The target is a DUF2089 domain-containing protein from Aerococcus: MYWFHYLTIEERKFLKIFILSAGSIKKTSKAYYQSYKKTRKMLDQIIQKIHYFETEDYDYLVMELKDLHQAEDISDTVLRRLLDVHQKYNCS

The starting design is a 78-residue minibinder: NPEEDEILGSDNLTPAERHRLRQTVIYLLRAVIPAAAEAMRQTSSRGERAFLRELYDASRALLAQGEREGRAYRAANQ

Folding the sequences together gives this model.
Amino acid sequence: MYWFHYLTIEERKFLKIFILSAGSIKKTSKAYYQSYKKTRKMLDQIIQKIHYFETEDYDYLVMELKDLHQAEDISDTVLRRLLDVHQKYNCS
Amino acid sequence: NPEEDEILGSDNLTPAERHRLRQTVIYLLRAVIPAAAEAMRQTSSRGERAFLRELYDASRALLAQGEREGRAYRAANQ
Repeated sequence: MYWFHYLTIEERKFLKIFILSAGSIKKTSKAYYQSYKKTRKMLDQIIQKIHYFETEDYDYLVMELKDLHQAEDISDTVLRRLLDVHQKYNCS
Repeated sequence: NPEEDEILGSDNLTPAERHRLRQTVIYLLRAVIPAAAEAMRQTSSRGERAFLRELYDASRALLAQGEREGRAYRAANQ
């Protein structure tokens, strides 16, 4: 899961509330006790982020390896080896 | 009020503005659905899975509604 992983916890919560509010910015703004304009801006920022991830072609193997390293499931040495191998075979 | 039952019905938009934003919401929902499904498969957290299930189900329902509304708008404006 590539772009969803890069949304903050607050951005994921906003999406849930927005979608459960039938896609209404007005209802969502009431749930957040904030203006319609600010709520619309939050929605637009999330959509821009999703669009960026889908068009910039993020390398999901690299992101998964970094997540495993951060969780201490793989060592720094293992991470570097796998990244080096991956990079060599993706640089044609 | 039938207008309030539409996607963005409460949002004080002209029909043309609502149609454009509806297409943006449809794009969002089409991106969310497969991501939520994949995240549900990968998570071991019962709470996270429940959150993702709700998001997935609501997104599918709203997408079907948005597509239906988009077809109705285009038919009315031919």

The site is mostly helical. The target offers nonpolar side chains, including W3, F4, L15, F18, I19 and I50, alongside charged ones such as K16, R40 and E54. The binder meets them with two helices and an N-terminal loop, and every substitution below is in the binder. All structures and outcomes here are computed predictions, untested by experiment.

## Trial 1: D11Y and A58R

With D11Y and A58R, predicted affinity is compromised. In the loop, Y11 still touches target Y36 but loses the aspartate's hydrogen bond to it and the contact with target I25. On helix 2, R58 meets target L20 as alanine did. The lost bond may matter, but either substitution could be responsible.

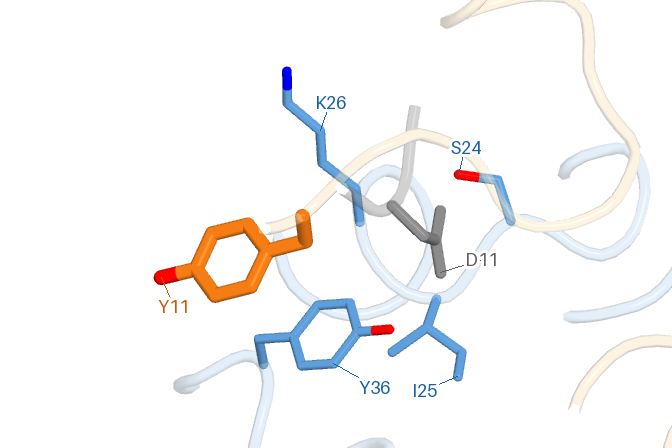
D11Y near target S24, I25, K26 and Y36, with the old side chain gray, the new one orange and target residues blue. Dashes in these pictures mark polar contacts in a single prediction; a bond that most other predictions lack is treated as absent in the text.

## Trial 2: L29Q

Under L29Q, predicted affinity falls sharply. L29 on helix 1 rests against target I19, and the variant has no reliable bound structure. A polar amide is probably a poor partner for that hydrocarbon side chain.

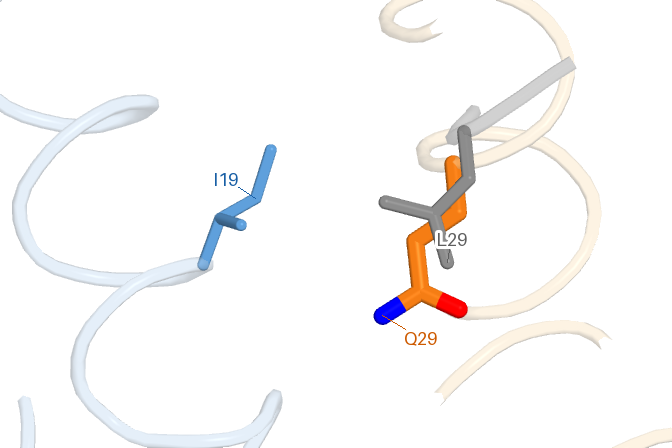
L29Q beside target I19.

## Trial 3: S59I

The S59I variant is predicted to be a much weaker binder than the start. S59 on helix 2 only grazes target I19, and with isoleucine the binder cannot be placed with confidence. There may be too little room for a branched side chain.

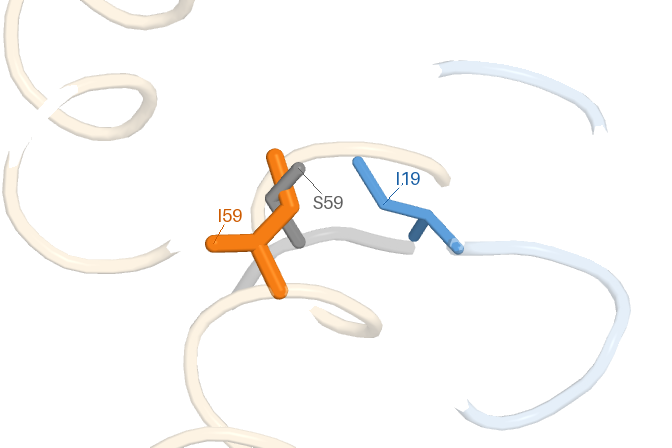
S59I beside target I19.

## Trial 4: V25L and S59Y

Once V25L and S59Y are made, the binder is expected to grip far more loosely. V25 on helix 1 sits against target F18, and no dependable complex emerges for the variant. Enlarging position 59 is again a suspect, though V25L may contribute.

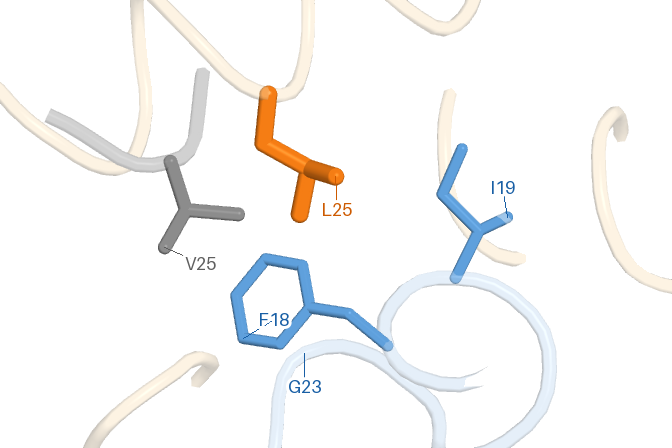
V25L near target F18, I19 and G23.

## Trial 5: L21W

With the start as the baseline, L21W greatly raises predicted affinity. On helix 1, leucine contacted only target R40. Tryptophan reaches target F18, I25, R40 and L43 and hydrogen bonds to the backbone of target G23. Its broad ring and NH donor seem to suit this patch. This becomes the best design so far.

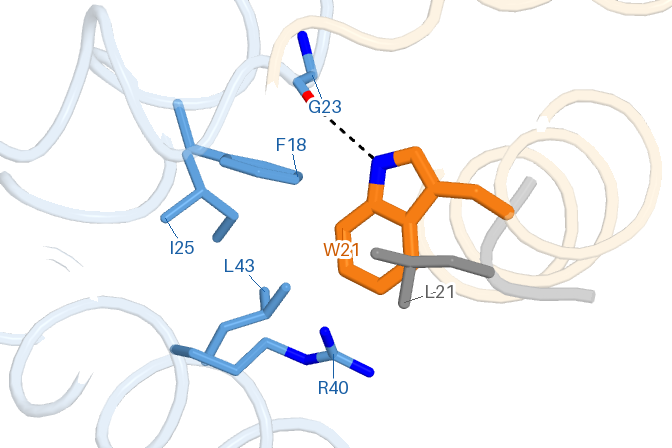
L21W among target F18, G23, I25, R40 and L43.

## Trial 6: V32W

Predicted affinity for V32W is badly compromised. V32 on helix 1 lies against target W3, and the variant yields no trustworthy pose. The large ring probably crowds a spot sized for valine.

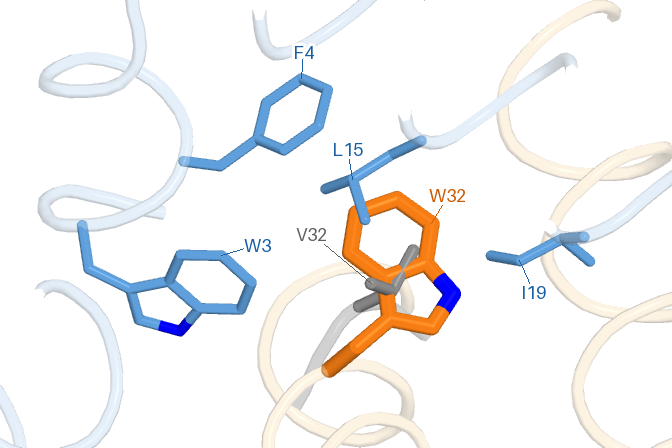
V32W near target W3, F4, L15 and I19.

## Trial 7: E54D

Under E54D, predicted affinity hardly moves. The shorter acid on helix 2 keeps the salt bridge to target K16, which suggests either length can serve. The binder keeps E54.

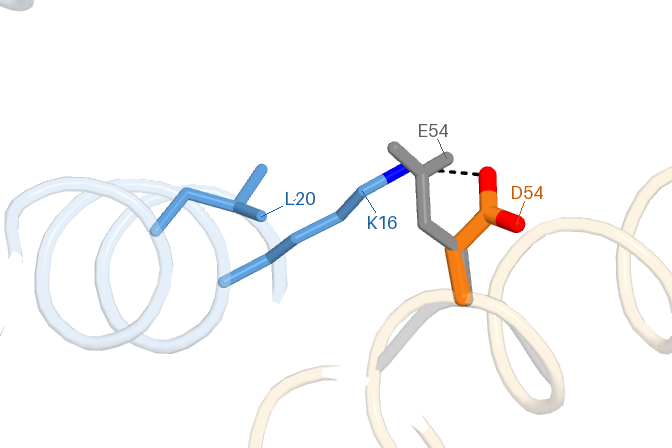
E54D near target K16 and L20.

## Trial 8: V32Y

The V32Y variant is modelled as a far weaker binder than the best design so far. Again, replacing the valine beside target W3 leaves the binding mode uncertain. Two aromatic rings with the same result point to a size limit.

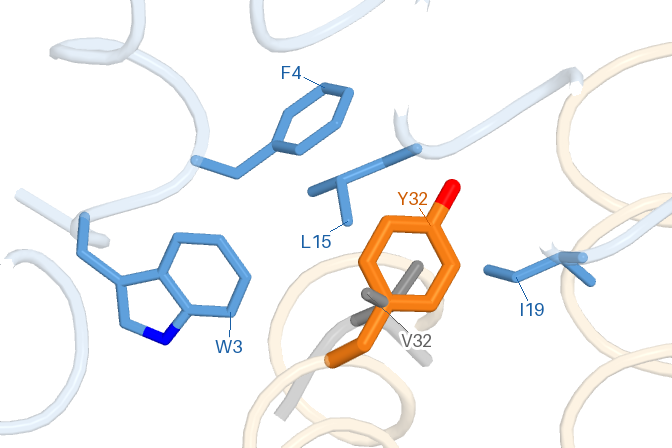
V32Y near target W3, F4, L15 and I19.

## Trial 9: I7F and W21L

Once I7F and W21L are made, the binder is expected to grip about as tightly as before. Of the tryptophan's partners, L21 keeps only target I25, while F7 in the loop just brushes target A22. Given trial 5, this is surprising. F7 might compensate, but the contacts do not show how. The design with I7 and W21 stays.

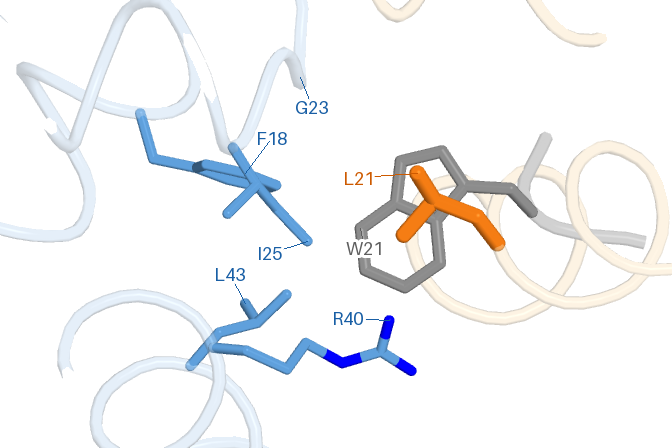
W21L among target F18, G23, I25, R40 and L43.

## Trial 10: E6Y and A35I

Against the best design so far, E6Y with A35I greatly lowers predicted affinity. Loop position 6 goes from no lasting contact to grazing target Y36. On helix 1, I35 keeps target W3 and F4 and adds target M1, but binder A39 loses target F4. Isoleucine may wedge the surfaces apart, though its effect is not isolated.

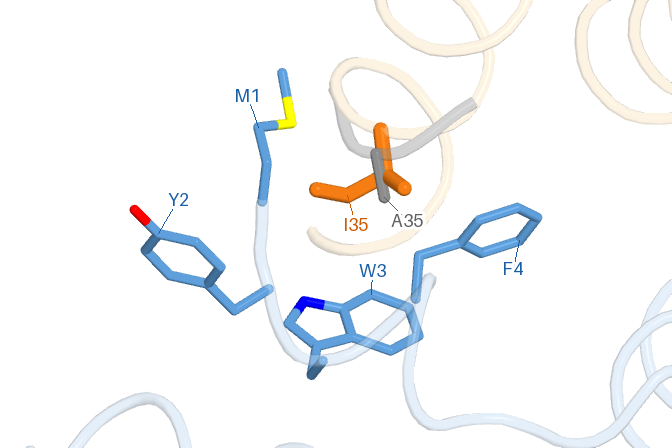
A35I near target M1, Y2, W3 and F4.

## Trial 11: L55S

Computed affinity for L55S is severely reduced. L55 on helix 2 lies against target F4 and K16, whereas serine scarcely reaches the lysine. The small polar group likely leaves a gap in the nonpolar packing.

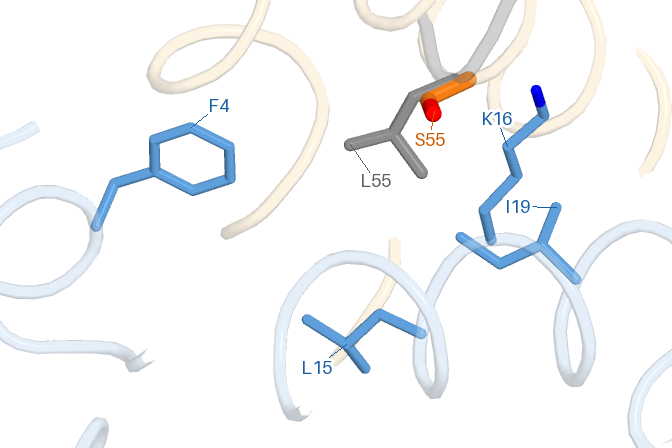
L55S near target F4, L15, K16 and I19.

## Trial 12: E3V and L52Q

Under E3V and L52Q, predicted affinity moves downward. Loop position 3 loses a faint contact with target K26. On helix 2, Q52 still meets target F4, but an amide probably suits that ring less well than leucine does. Either change could carry the cost.

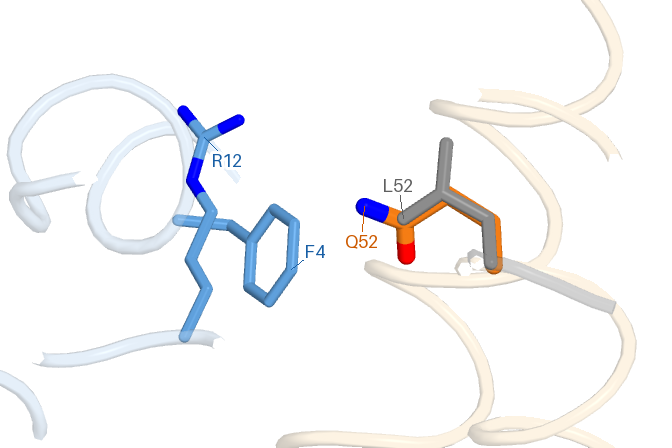
L52Q near target F4 and R12.

## Trial 13: A58G

The A58G variant is predicted to be neither stronger nor weaker. Alanine's methyl group rests on target L20, while glycine only skims target I19 and L20. That contact appears dispensable, though A58 stays.

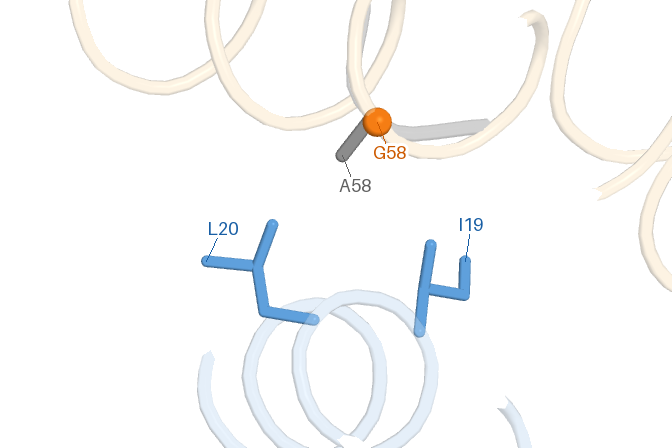
A58G near target I19 and L20.

## Trial 14: Y27W

Once Y27W is made, the binder is expected to grip more tightly. On helix 1, tyrosine touched target I50 and hydrogen bonded to target E54. Tryptophan gives up that bond but covers target I47, I50 and H51, and the wider packing seems to outweigh the loss. Y27W joins L21W in the best design so far.

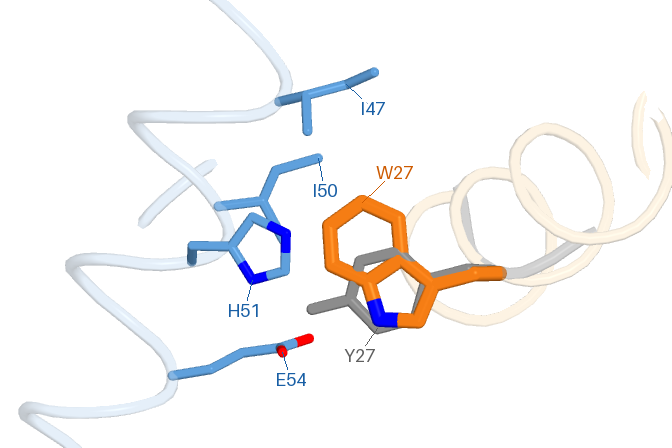
Y27W near target I47, I50, H51 and E54, with the old binder laid onto the new pose.

## Trial 15: L8G and A31R

From that baseline, L8G with A31R raises predicted affinity. L8 hardly reached target A22, but G8 forms a backbone-to-backbone hydrogen bond with it, and the loop gains further hydrogen bonds to target S24 and K27. On helix 1, R31 keeps alanine's contacts with target W3 and I50 and adds a salt bridge to target E54. Glycine's flexibility and the charge pair could each help, and both substitutions are carried forward.

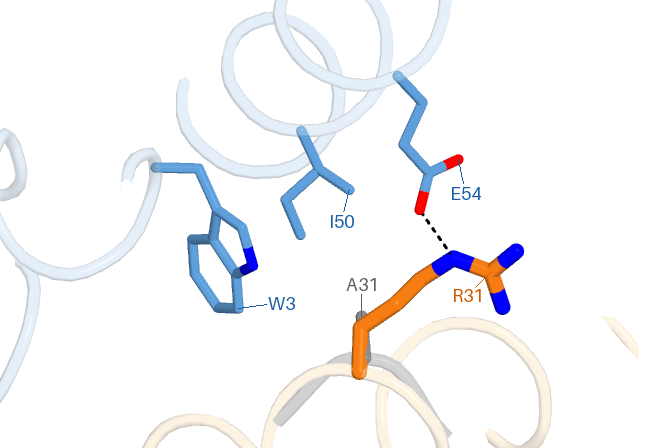
A31R near target W3, I50 and E54.

## Trial 16: R31M and S59I

With R31M and S59I, predicted affinity is heavily compromised. M31 loses the salt bridge and the contact with target W3. I59 presses on target I19, which serine only grazed, and binder L55 loses target F4. S59I alone was damaging in trial 3, so the share due to R31M is unclear.

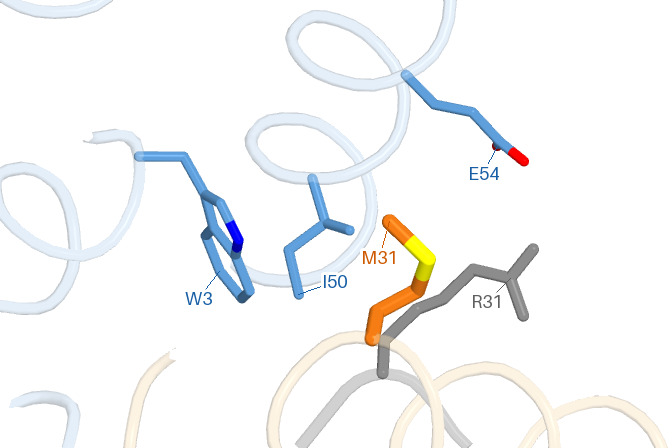
R31M near target W3, I50 and E54.

## Trial 17: I7F and F51A

Under I7F and F51A, modelled affinity drops. F51 on helix 2 lies across target R12, K13 and K16, presumably along their hydrocarbon stems, and alanine holds none of them. Position 7 brushes target A22 either way, making F51A the likelier cause.

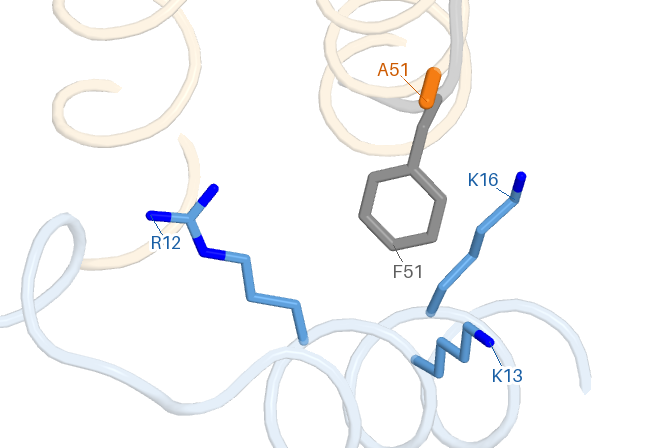
F51A near target R12, K13 and K16.

## Trial 18: Q42F

The Q42F variant is predicted to bind about as well as the best design so far. Q42 on helix 1 only skirts target H5, and phenylalanine finds no steady partner. The position seems peripheral, and Q42 stays.

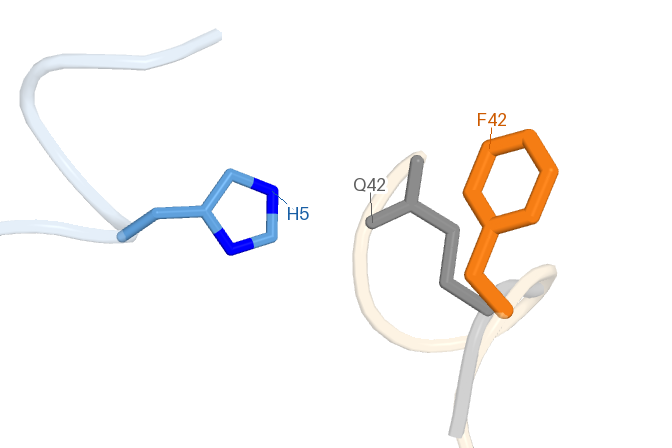
Q42F near target H5.

## Trial 19: L62V

Once L62V is made, the expected grip is about the same. On helix 2, valine keeps target I19 but lets go of target A22, apparently at little cost. L62 is retained.

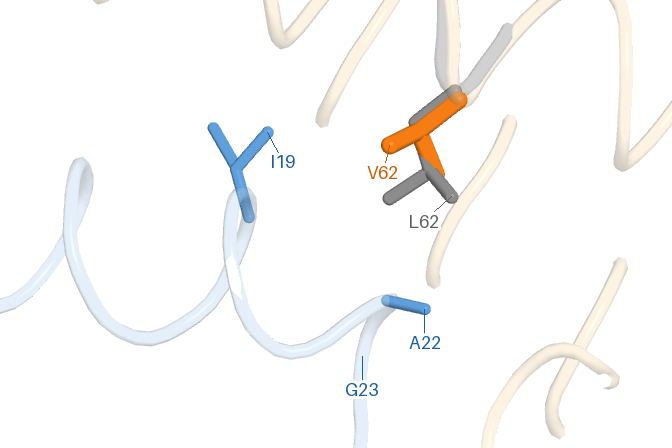
L62V near target I19, A22 and G23.

## What this target wants

The best design overall carries L8G, L21W, Y27W and A31R and is predicted to bind far better than the start: NPEEDEIGGSDNLTPAERHRWRQTVIWLLRRVIPAAAEAMRQTSSRGERAFLRELYDASRALLAQGEREGRAYRAANQ

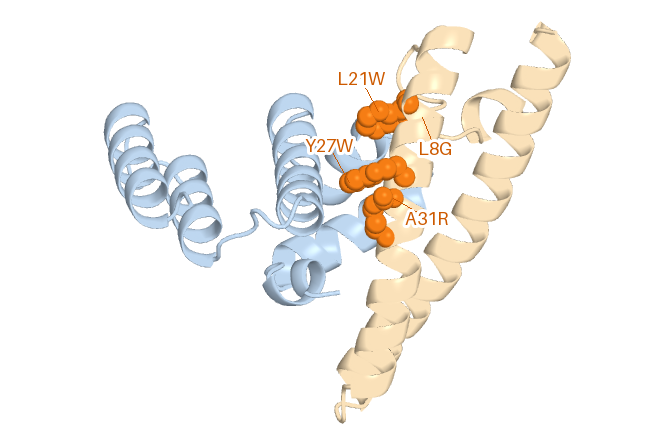
The whole final complex, with the target pale blue, the binder pale orange and side chains that differ from the start as orange spheres.

The predictions favor tryptophan at two binder positions: 27, against target I47, I50 and H51, and 21, among target F18, I25, R40 and L43, although leucine there does about as well when paired with F7. They also favor leucine at 29 and 55, facing target I19 and F4 respectively. Paired substitutions suggest keeping F51 and L52 too.

Around this nonpolar core, they favor G8 in the loop together with R31 opposite target E54, and accept either acid at binder position 54 opposite target K16. Binder positions 42, 58 and 62 tolerate the changes tried singly.

The predictions argue against polar replacements for the core leucines, aromatic rings at 32, and added bulk at 59 and possibly 35. Large side chains appear to pay off only where the target leaves room for them.